User: The target is a bacterial DUF1203 domain-containing protein.

Target sequence: MKHNFQIKGIDRANIEHLFQLDEAELAQLDAVKMMVDHKPGFPCRVSLQDAEIGEEVLLFSYDHLKVASPYKGHSPVFVRQNATTAQPQINEVPVMLRHRLLSVRAFDEQAMMQTARTVKGEQLEDTIDELFDDAQIQFLQVHNAGPGCYNCAVERV

Starting binder: GIAEVLAELRRRDPEDAETLERVVEAGTDDPDDVYRILARGAPTPARALILYDVFVAEYLLSEEAQR

Here is the predicted structure of the unmutated complex.
């Protein structure tokens, strides 16, 4: 591996307020509470772990790329009620990503998309290393292929 | 694997099991075909996406599906 990377999920602190809302307040934000009844099926973007059967999760629209770019965007995400922010080590790929088909989007410093790859999650380490061979690629965002929902960001380190 | 997932689902949620069985019976490993079958069979789009996530993990990307 030629390049070091670090995967980052959503910092719980940035969305902590959502866990204090009642059902009517959540509905005003188009957010929904759900009970987990499959594993996998409810990938948490805070802990970067699949939620356990019997847990509560929140489904809401998250601004995953909030910048002055035509590629600014949002996507639905699940978050476990009691998730703690994931802290992957350098070059660590969370197990949650390994059993998914992924769309990896590569962006330059102005958050303009330069390229994208569809890969099996088991190939994510090699895919990141290949994409970072291009010095113009500043960061990546990883989505589920097909449905397109956001999972995590990948930073150079 | 998918066989173990289906056995558990038949006990816990037979409607989900039936929906997943339609994909297995179709014999496809194309993710777009999988999603289309689930979308027709599931009671809601959200349910189809949950079952898609299960199928991809337990069947499409497993060693058994890659023979």
């Amino acid at each position: 591996m030629k390049h070091n990377f670090q995967i980052k999920g959503i910092d719980r602190a940035n969305i902590e307020h959502l866990f204090q809302l009642d059902e009517a307040e959540l509905a005003q934000l188009d957010a929904v509470k759900m009970m987990v009844d499959h594993k996998p099926g409810f990938p948490c973007r805070v802990s970067l772990q699949d939620a356990e059967i019997g847990e509560e999760v929140l489904l809401f629209s998250y601004d995953h790329l909030k910048v002055a770019s035509p590629y600014k965007g949002h996507s639905p995400v699940f978050v476990r009620q009691n998730a703690t922010t994931a802290q992957p080590q350098i070059n660590e790929v969370p197990v949650m990503l390994r059993h998914r088909l992924l769309s990896v989007r590569a962006f330059d410093e102005q958050a303009m998309m330069q390229t994208a790859r569809t890969v099996k999650g088991e190939q994510l380490e090699d895919t990141i290393d290949e994409l970072f061979d291009d010095a113009q690629i500043q960061f990546l965002q990883v989505h589920n292929a097909g449905p397109g929902c956001y999972n995590c960001a990948v930073e150079r380190v | 694997g998918i066989a173990e997932v289906l056995a558990e689902l038949r006990r816990r949620d037979p409607e989900d099991a039936e929906t997943l069985e339609r994909v297995v019976e179709a014999g496809t490993d194309d993710p777009d075909d999988v999603y289309r079958i689930l979308a027709r069979g599931a009671p809601t789009p959200a349910r189809a996406l949950i079952l898609y996530d299960v199928f991809v993990a337990e069947y499409l990307l497993s060693e058994e599906a890659q023979r």

Model: All structures and binding changes discussed here are predicted, not measured.

User: If we put proline in place of the binder's Asp53 and serine in place of Glu58, do we lose affinity?

Model: Yes, predicted affinity falls, and no reliable pose emerges. In the binder's fourth helix, Asp53 hydrogen-bonds to the target's Gly41 backbone and pairs with its Arg100, while Glu58 only grazes target Pro40. Proline can do neither of Asp53's jobs and may distort the helix. We keep the starting binder as the working design.

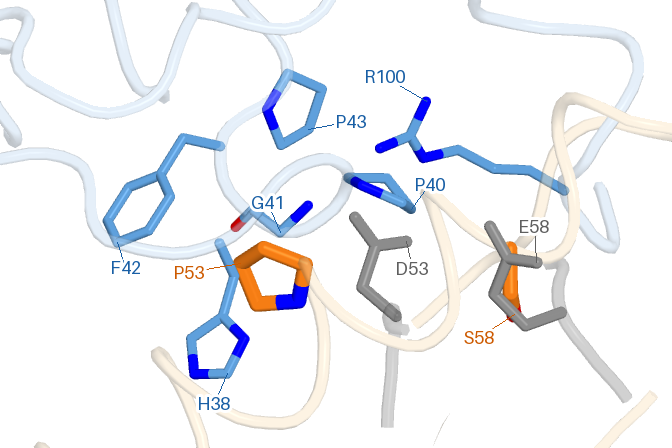
Asp53Pro and Glu58Ser overlaid on the earlier pose near target Gly41 and Arg100, with old side chains gray, new ones orange and target residues blue. The close-ups each come from a single predicted structure, whose polar contacts are dashed; the text counts only contacts that most of the models share.

User: Does asparagine in place of Ala57 make the association less stable?

Model: Yes, it is predicted to be less stable, with the pose uncertain. Ala57 rests against the target's Pro40 and His99, where a small polar amide may be poorly satisfied.

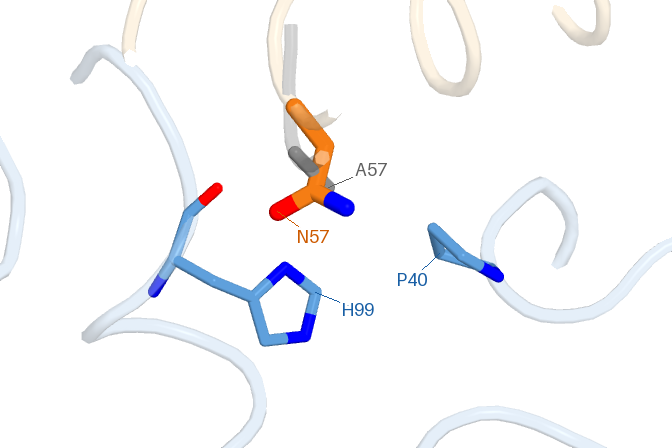
Ala57Asn beside target Pro40 and His99.

User: Any binding penalty from histidine in place of Arg47 and arginine in place of Leu51?

Model: Yes, a predicted penalty, and no dependable pose. Arg47 forms a salt bridge with target Asp37 and a hydrogen bond with target His38, which Leu51 just brushes. Shorter, mostly neutral histidine probably cannot keep that bridge, though either mutation could be responsible.

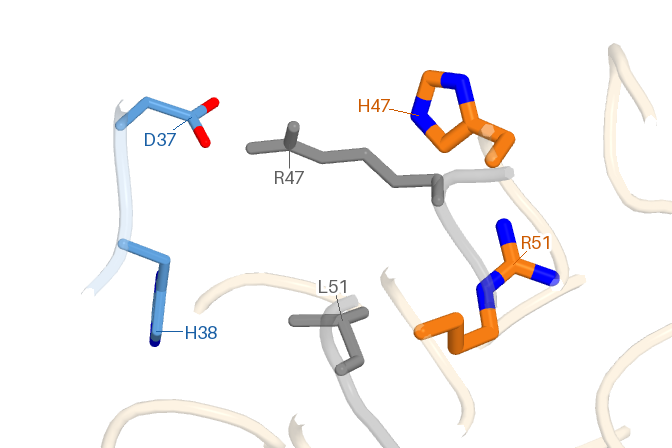
Arg47His and Leu51Arg near target Asp37 and His38.

User: With phenylalanine in place of both Leu51 and Leu61, do we lose affinity?

Model: Yes, computed affinity falls, and the binder's placement is unclear. Leu61 lies against the target's His99, Arg100 and Lys120. A rigid ring may fit badly there or at position 51.

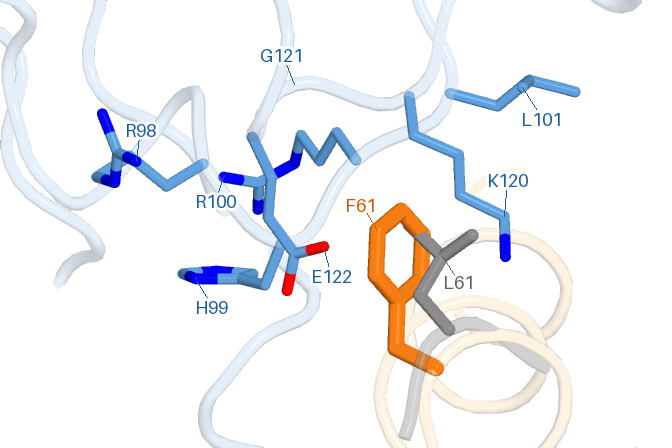
Leu61Phe near target His99, Arg100 and Lys120.

User: Does arginine in place of Glu15 destabilize the association?

Model: No, predicted stability is about the same. Neither side chain makes lasting target contact from this loop, so we keep Glu15.

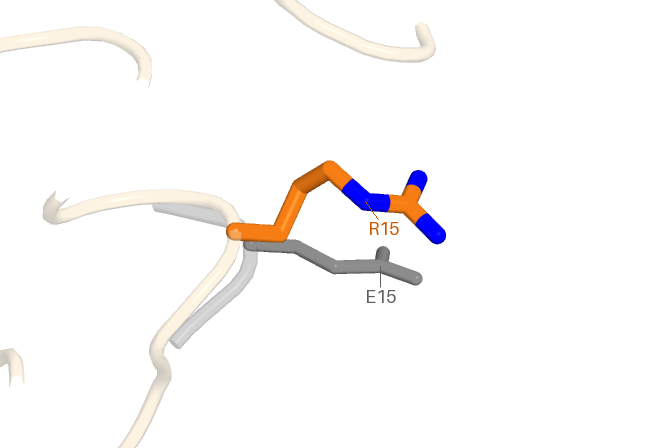
Glu15Arg, with no target residue close enough to draw.

User: Any penalty from tryptophan in place of Arg47 and tyrosine in place of Asp53?

Model: Yes, a penalty is predicted, with no trustworthy pose. The aromatics lack the charges that pair with target Asp37 and Arg100, a likely cause.

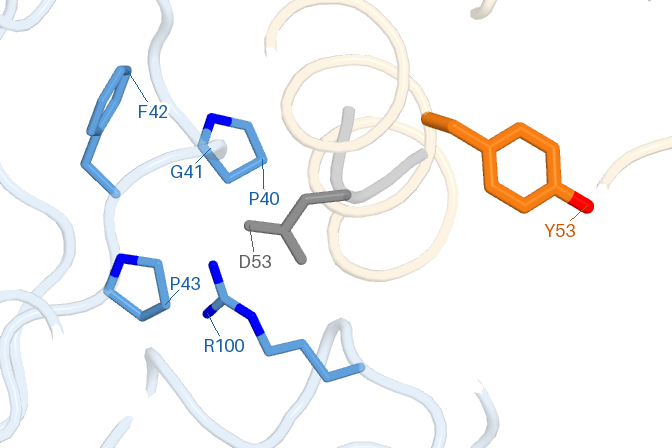
Asp53Tyr overlaid on the earlier pose near target Gly41 and Arg100.

User: If we put tyrosine in place of Ala57 and alanine in place of Leu61, do we lose affinity?

Model: No, we gain predicted affinity, and this candidate becomes the working design. Tyr57 meets target Pro40 and His99, plausibly offering their rings more surface than alanine or asparagine. Ala61 gives up leucine's contacts, but the binder's Leu60 now lies against target Arg100 and Lys120, and its Glu63 pairs with that lysine. The two mutations' contributions cannot be separated.

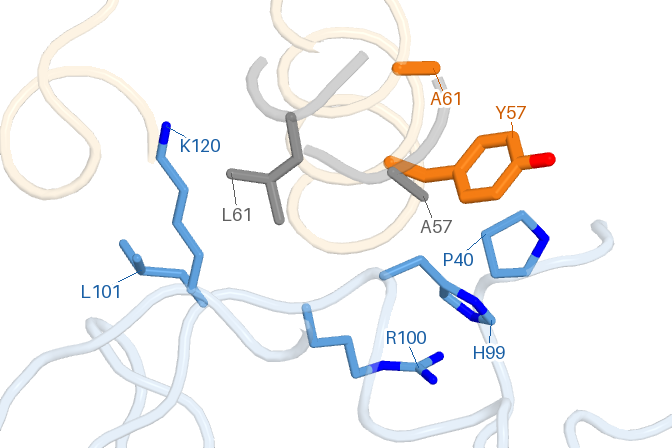
Ala57Tyr and Leu61Ala near target Pro40, His99, Arg100 and Lys120.

User: Do phenylalanine in place of Leu9 and aspartate in place of Glu64 make the association less stable?

Model: Yes, modelled stability drops. Phe9, in the first helix, still touches target His38, and Asp64 withdraws from the like-charged target Glu122. Binder Ile50 gains contact with target Phe78, but binder Asp16 loses its hydrogen bond to His38, which may outweigh those benefits.

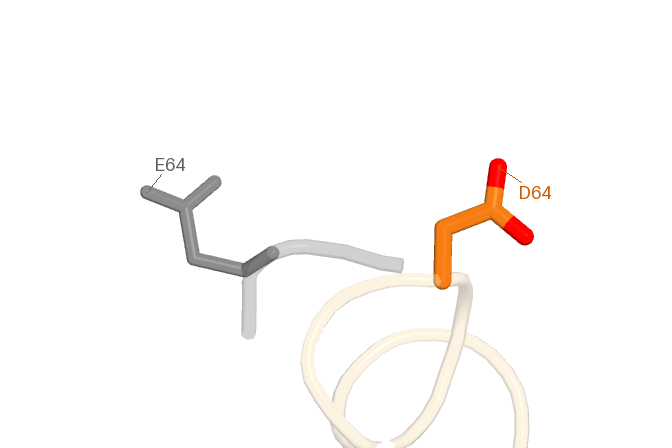
Glu64Asp with the old binder overlaid on the new pose and no target residue close enough to draw.

User: Any penalty from lysine in place of Glu63 and methionine in place of Glu64?

Model: Yes, a computed penalty, and the pose is unresolved. Methionine removes a charge near target Glu122, but lysine would turn the attraction to target Lys120 into repulsion, the likelier problem.

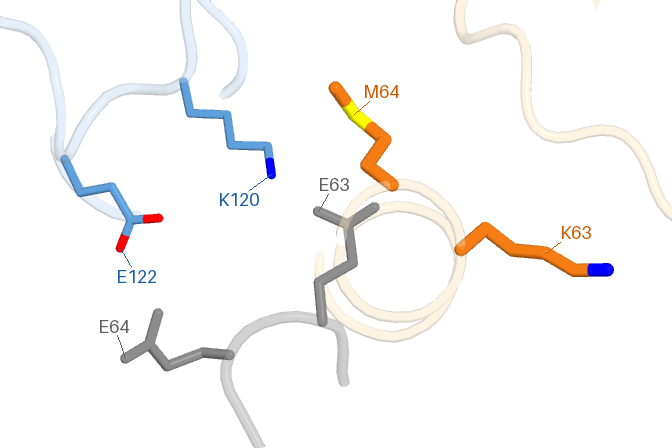
Glu63Lys and Glu64Met overlaid on the earlier pose near target Lys120 and Glu122.

User: With isoleucine in place of Pro31 and valine in place of Ala46, do we lose affinity?

Model: No, affinity is predicted to rise, and both mutations join the working design. Ile31, in the third helix, keeps proline's contact with target Leu101. Ala46 hardly reaches target Leu59, whereas valine settles against both Leu59 and Met34. Covering that hydrophobic patch probably helps, though Ile31 may contribute.

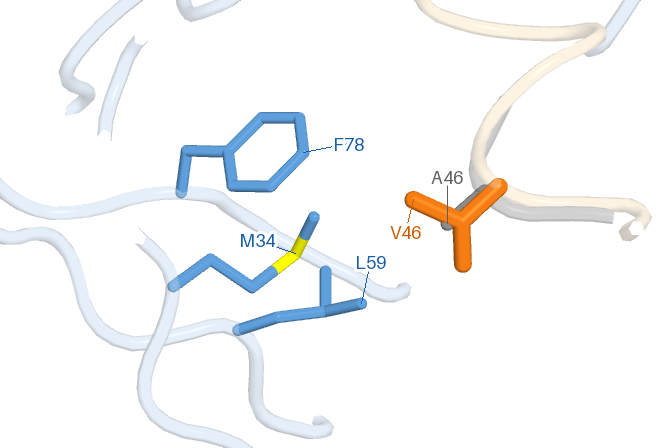
Ala46Val beside target Met34, Leu59 and Phe78.

User: Do leucine in place of Arg47 and isoleucine in place of Leu49 destabilize the association?

Model: Yes, predicted stability falls sharply, leaving no credible pose. Isoleucine preserves the hydrophobic character that Leu49 presents to target Pro147 and Cys149. Leucine at 47 cannot make arginine's polar bonds to target Asp37 and His38, so it is the stronger suspect.

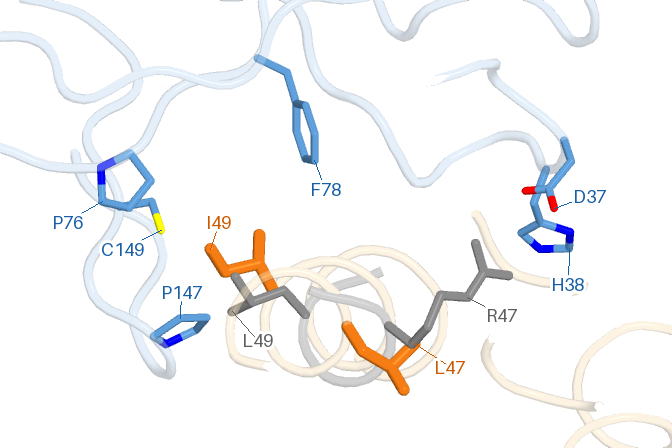
Arg47Leu and Leu49Ile near target Asp37, His38, Pro147 and Cys149.

User: Any penalty from phenylalanine in place of Tyr52 and glutamate in place of Asp53?

Model: Yes, a large predicted one. Phe52 still touches target Pro147 but loses tyrosine's hydrogen bond to the target's Ala145 backbone. Glu53 keeps the Arg100 salt bridge but trades target Gly41 for Pro43 and Asn144. The missing hydroxyl, the longer acid or both may be costly.

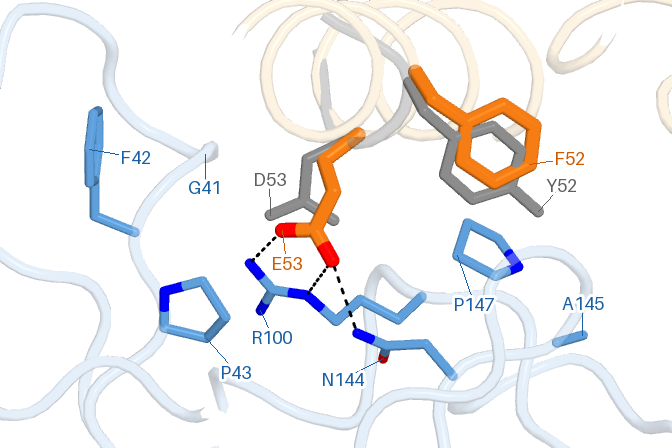
Tyr52Phe and Asp53Glu near target Gly41, Arg100, Ala145 and Pro147.

User: If we put glutamine in place of Leu49 and tyrosine in place of Val56, do we lose affinity?

Model: Yes, modelled affinity falls steeply, and the pose is in doubt. Glutamine brings a polar group to target Pro147 and Cys149. Val56 only skims target His99, Arg100 and Leu101, but tyrosine may need more room than exists there.

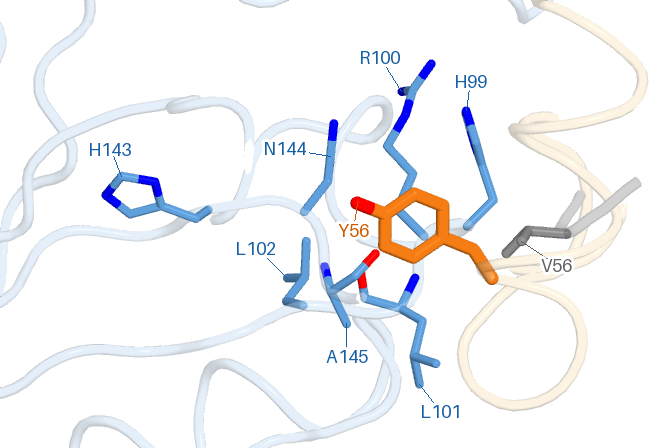
Val56Tyr overlaid on the earlier pose near target His99, Arg100 and Leu101.

User: Do glutamine in place of Arg47 and asparagine in place of Glu64 make the association less stable?

Model: Yes, much less stable in the prediction, with no settled pose. Asn64 removes a charge near target Glu122, but Gln47, although able to hydrogen-bond, cannot form the salt bridge to target Asp37. That again suggests arginine's charge matters.

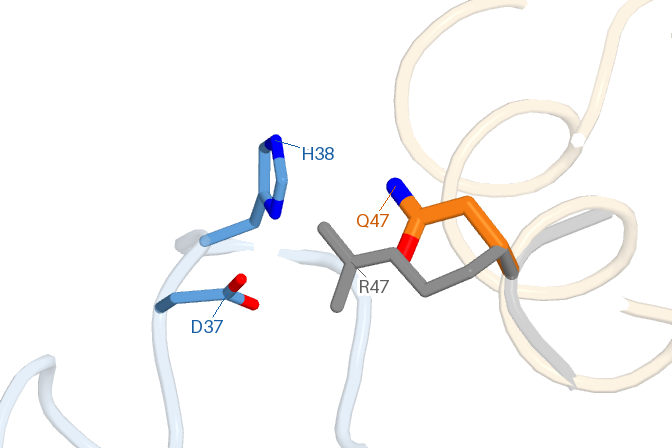
Arg47Gln near target Asp37 and His38.

User: Any penalty from isoleucine in place of Leu49 and glutamine in place of Glu64?

Model: None; it's a predicted bonus, and both are carried forward. Ile49 keeps target Pro147 but loses Cys149, and binder Val46 loses target Leu59. Neutral Gln64 may help by easing repulsion from target Glu122, although the earlier candidates altering position 64 show that this is no guarantee. Ile49's acceptance here also points to Leu47 as the trouble in their earlier pairing.

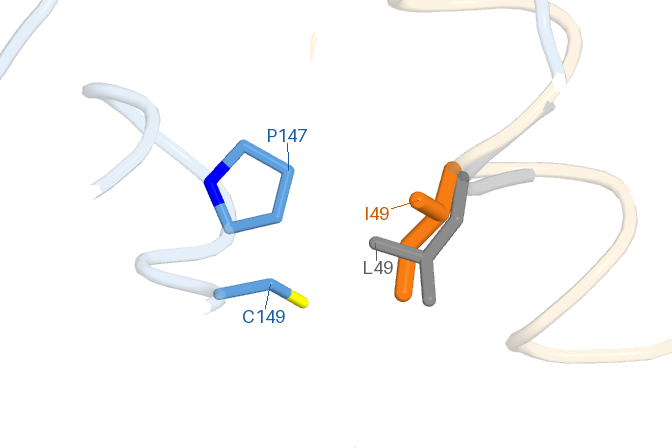
Leu49Ile beside target Pro147 and Cys149.

User: With tryptophan in place of Val46 and histidine in place of Arg47, do we lose affinity?

Model: Yes, a large loss is predicted, and no pose is convincing. Tryptophan may overfill valine's spot against target Met34, while histidine probably gives up the salt bridge to target Asp37.

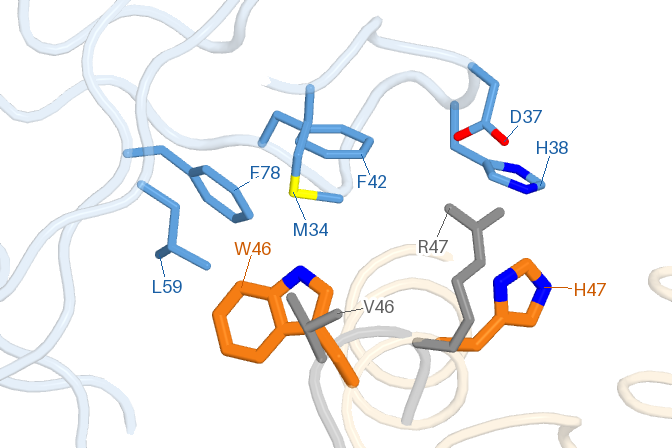
Val46Trp and Arg47His near target Met34, Asp37 and His38.

User: Does alanine in place of Val24 destabilize the association?

Model: No, predicted association becomes more stable, so Ala24 enters the working design. Neither residue has steady target contact from the second helix, so the effect is presumably indirect. Binder Asp13 now hydrogen-bonds to target His38, while binder Leu9 leaves His38 and Arg12 loses its bond to the target's Asp37 backbone. These exchanges don't clearly explain the gain.

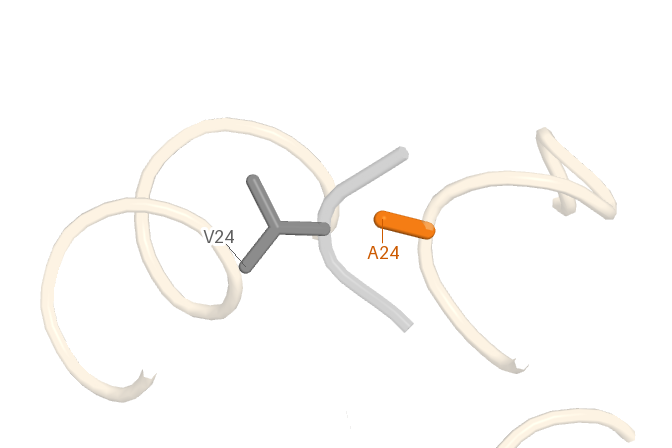
Val24Ala, with no target residue close enough to draw.

User: Any penalty from serine in place of Asp16 and valine in place of the binder's Gly41?

Model: None predicted, and no bonus either, so neither is kept. Ser16 loses aspartate's hydrogen bond to target His38, and position 41 stays clear of the target. Binder Arg47 also loses its bond to His38, while Ile50 gains contact there, perhaps compensating.

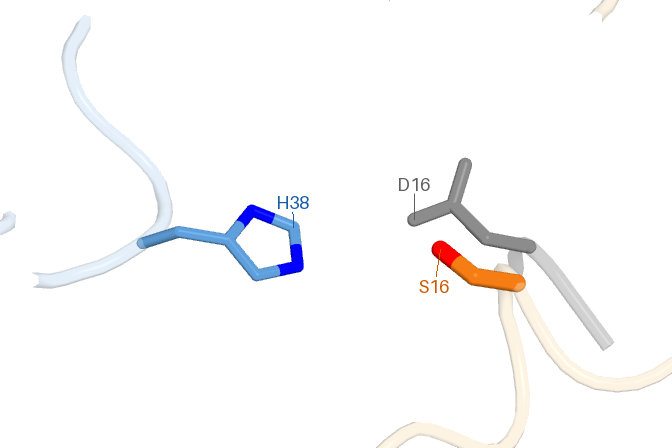
Asp16Ser beside target His38.

User: Which design comes out best, and what does this target want?

Model: The best carries Ala24, Ile31, Val46, Ile49, Tyr57, Ala61 and Gln64. It is predicted to bind far better than the starting binder, with a confidently modelled interface.

Final binder: GIAEVLAELRRRDPEDAETLERVAEAGTDDIDDVYRILARGAPTPVRAIILYDVFVYEYLASEQAQR

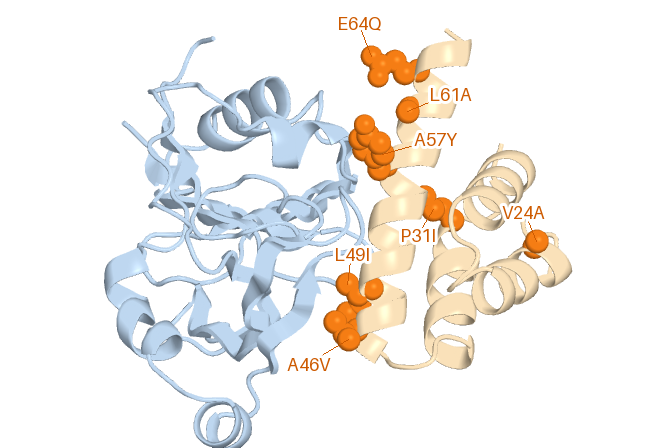
The final complex, with the target pale blue, the binder pale orange and side chains that differ from the start as orange spheres.

The predictions favor a fourth helix with charges matched to the target: binder Arg47 to Asp37, Asp53 to Arg100 and Glu63 to Lys120. Every candidate replacing one of these fares worse, though always alongside a second mutation. Binder Asp13 and Asp16 add hydrogen bonds to target His38, but Asp16's appears dispensable.

Around these, the predictions favor moderate hydrophobic side chains: binder Val46 on Met34 and Leu59, Ile49 on Pro147, Ile50 on Phe42 and Phe78, and Leu60 on Arg100, Leu101 and Lys120. Tyrosine suits position 52 by target Pro147, and position 57 by Pro40 and His99 when paired with a small residue at 61. Neutral glutamine suits 64, near target Glu122.

They disfavor asparagine at 57 and, less certainly because the mutations come in pairs, large aromatics at 46, 56 or 61, glutamine at 49, and proline or longer side chains at 53.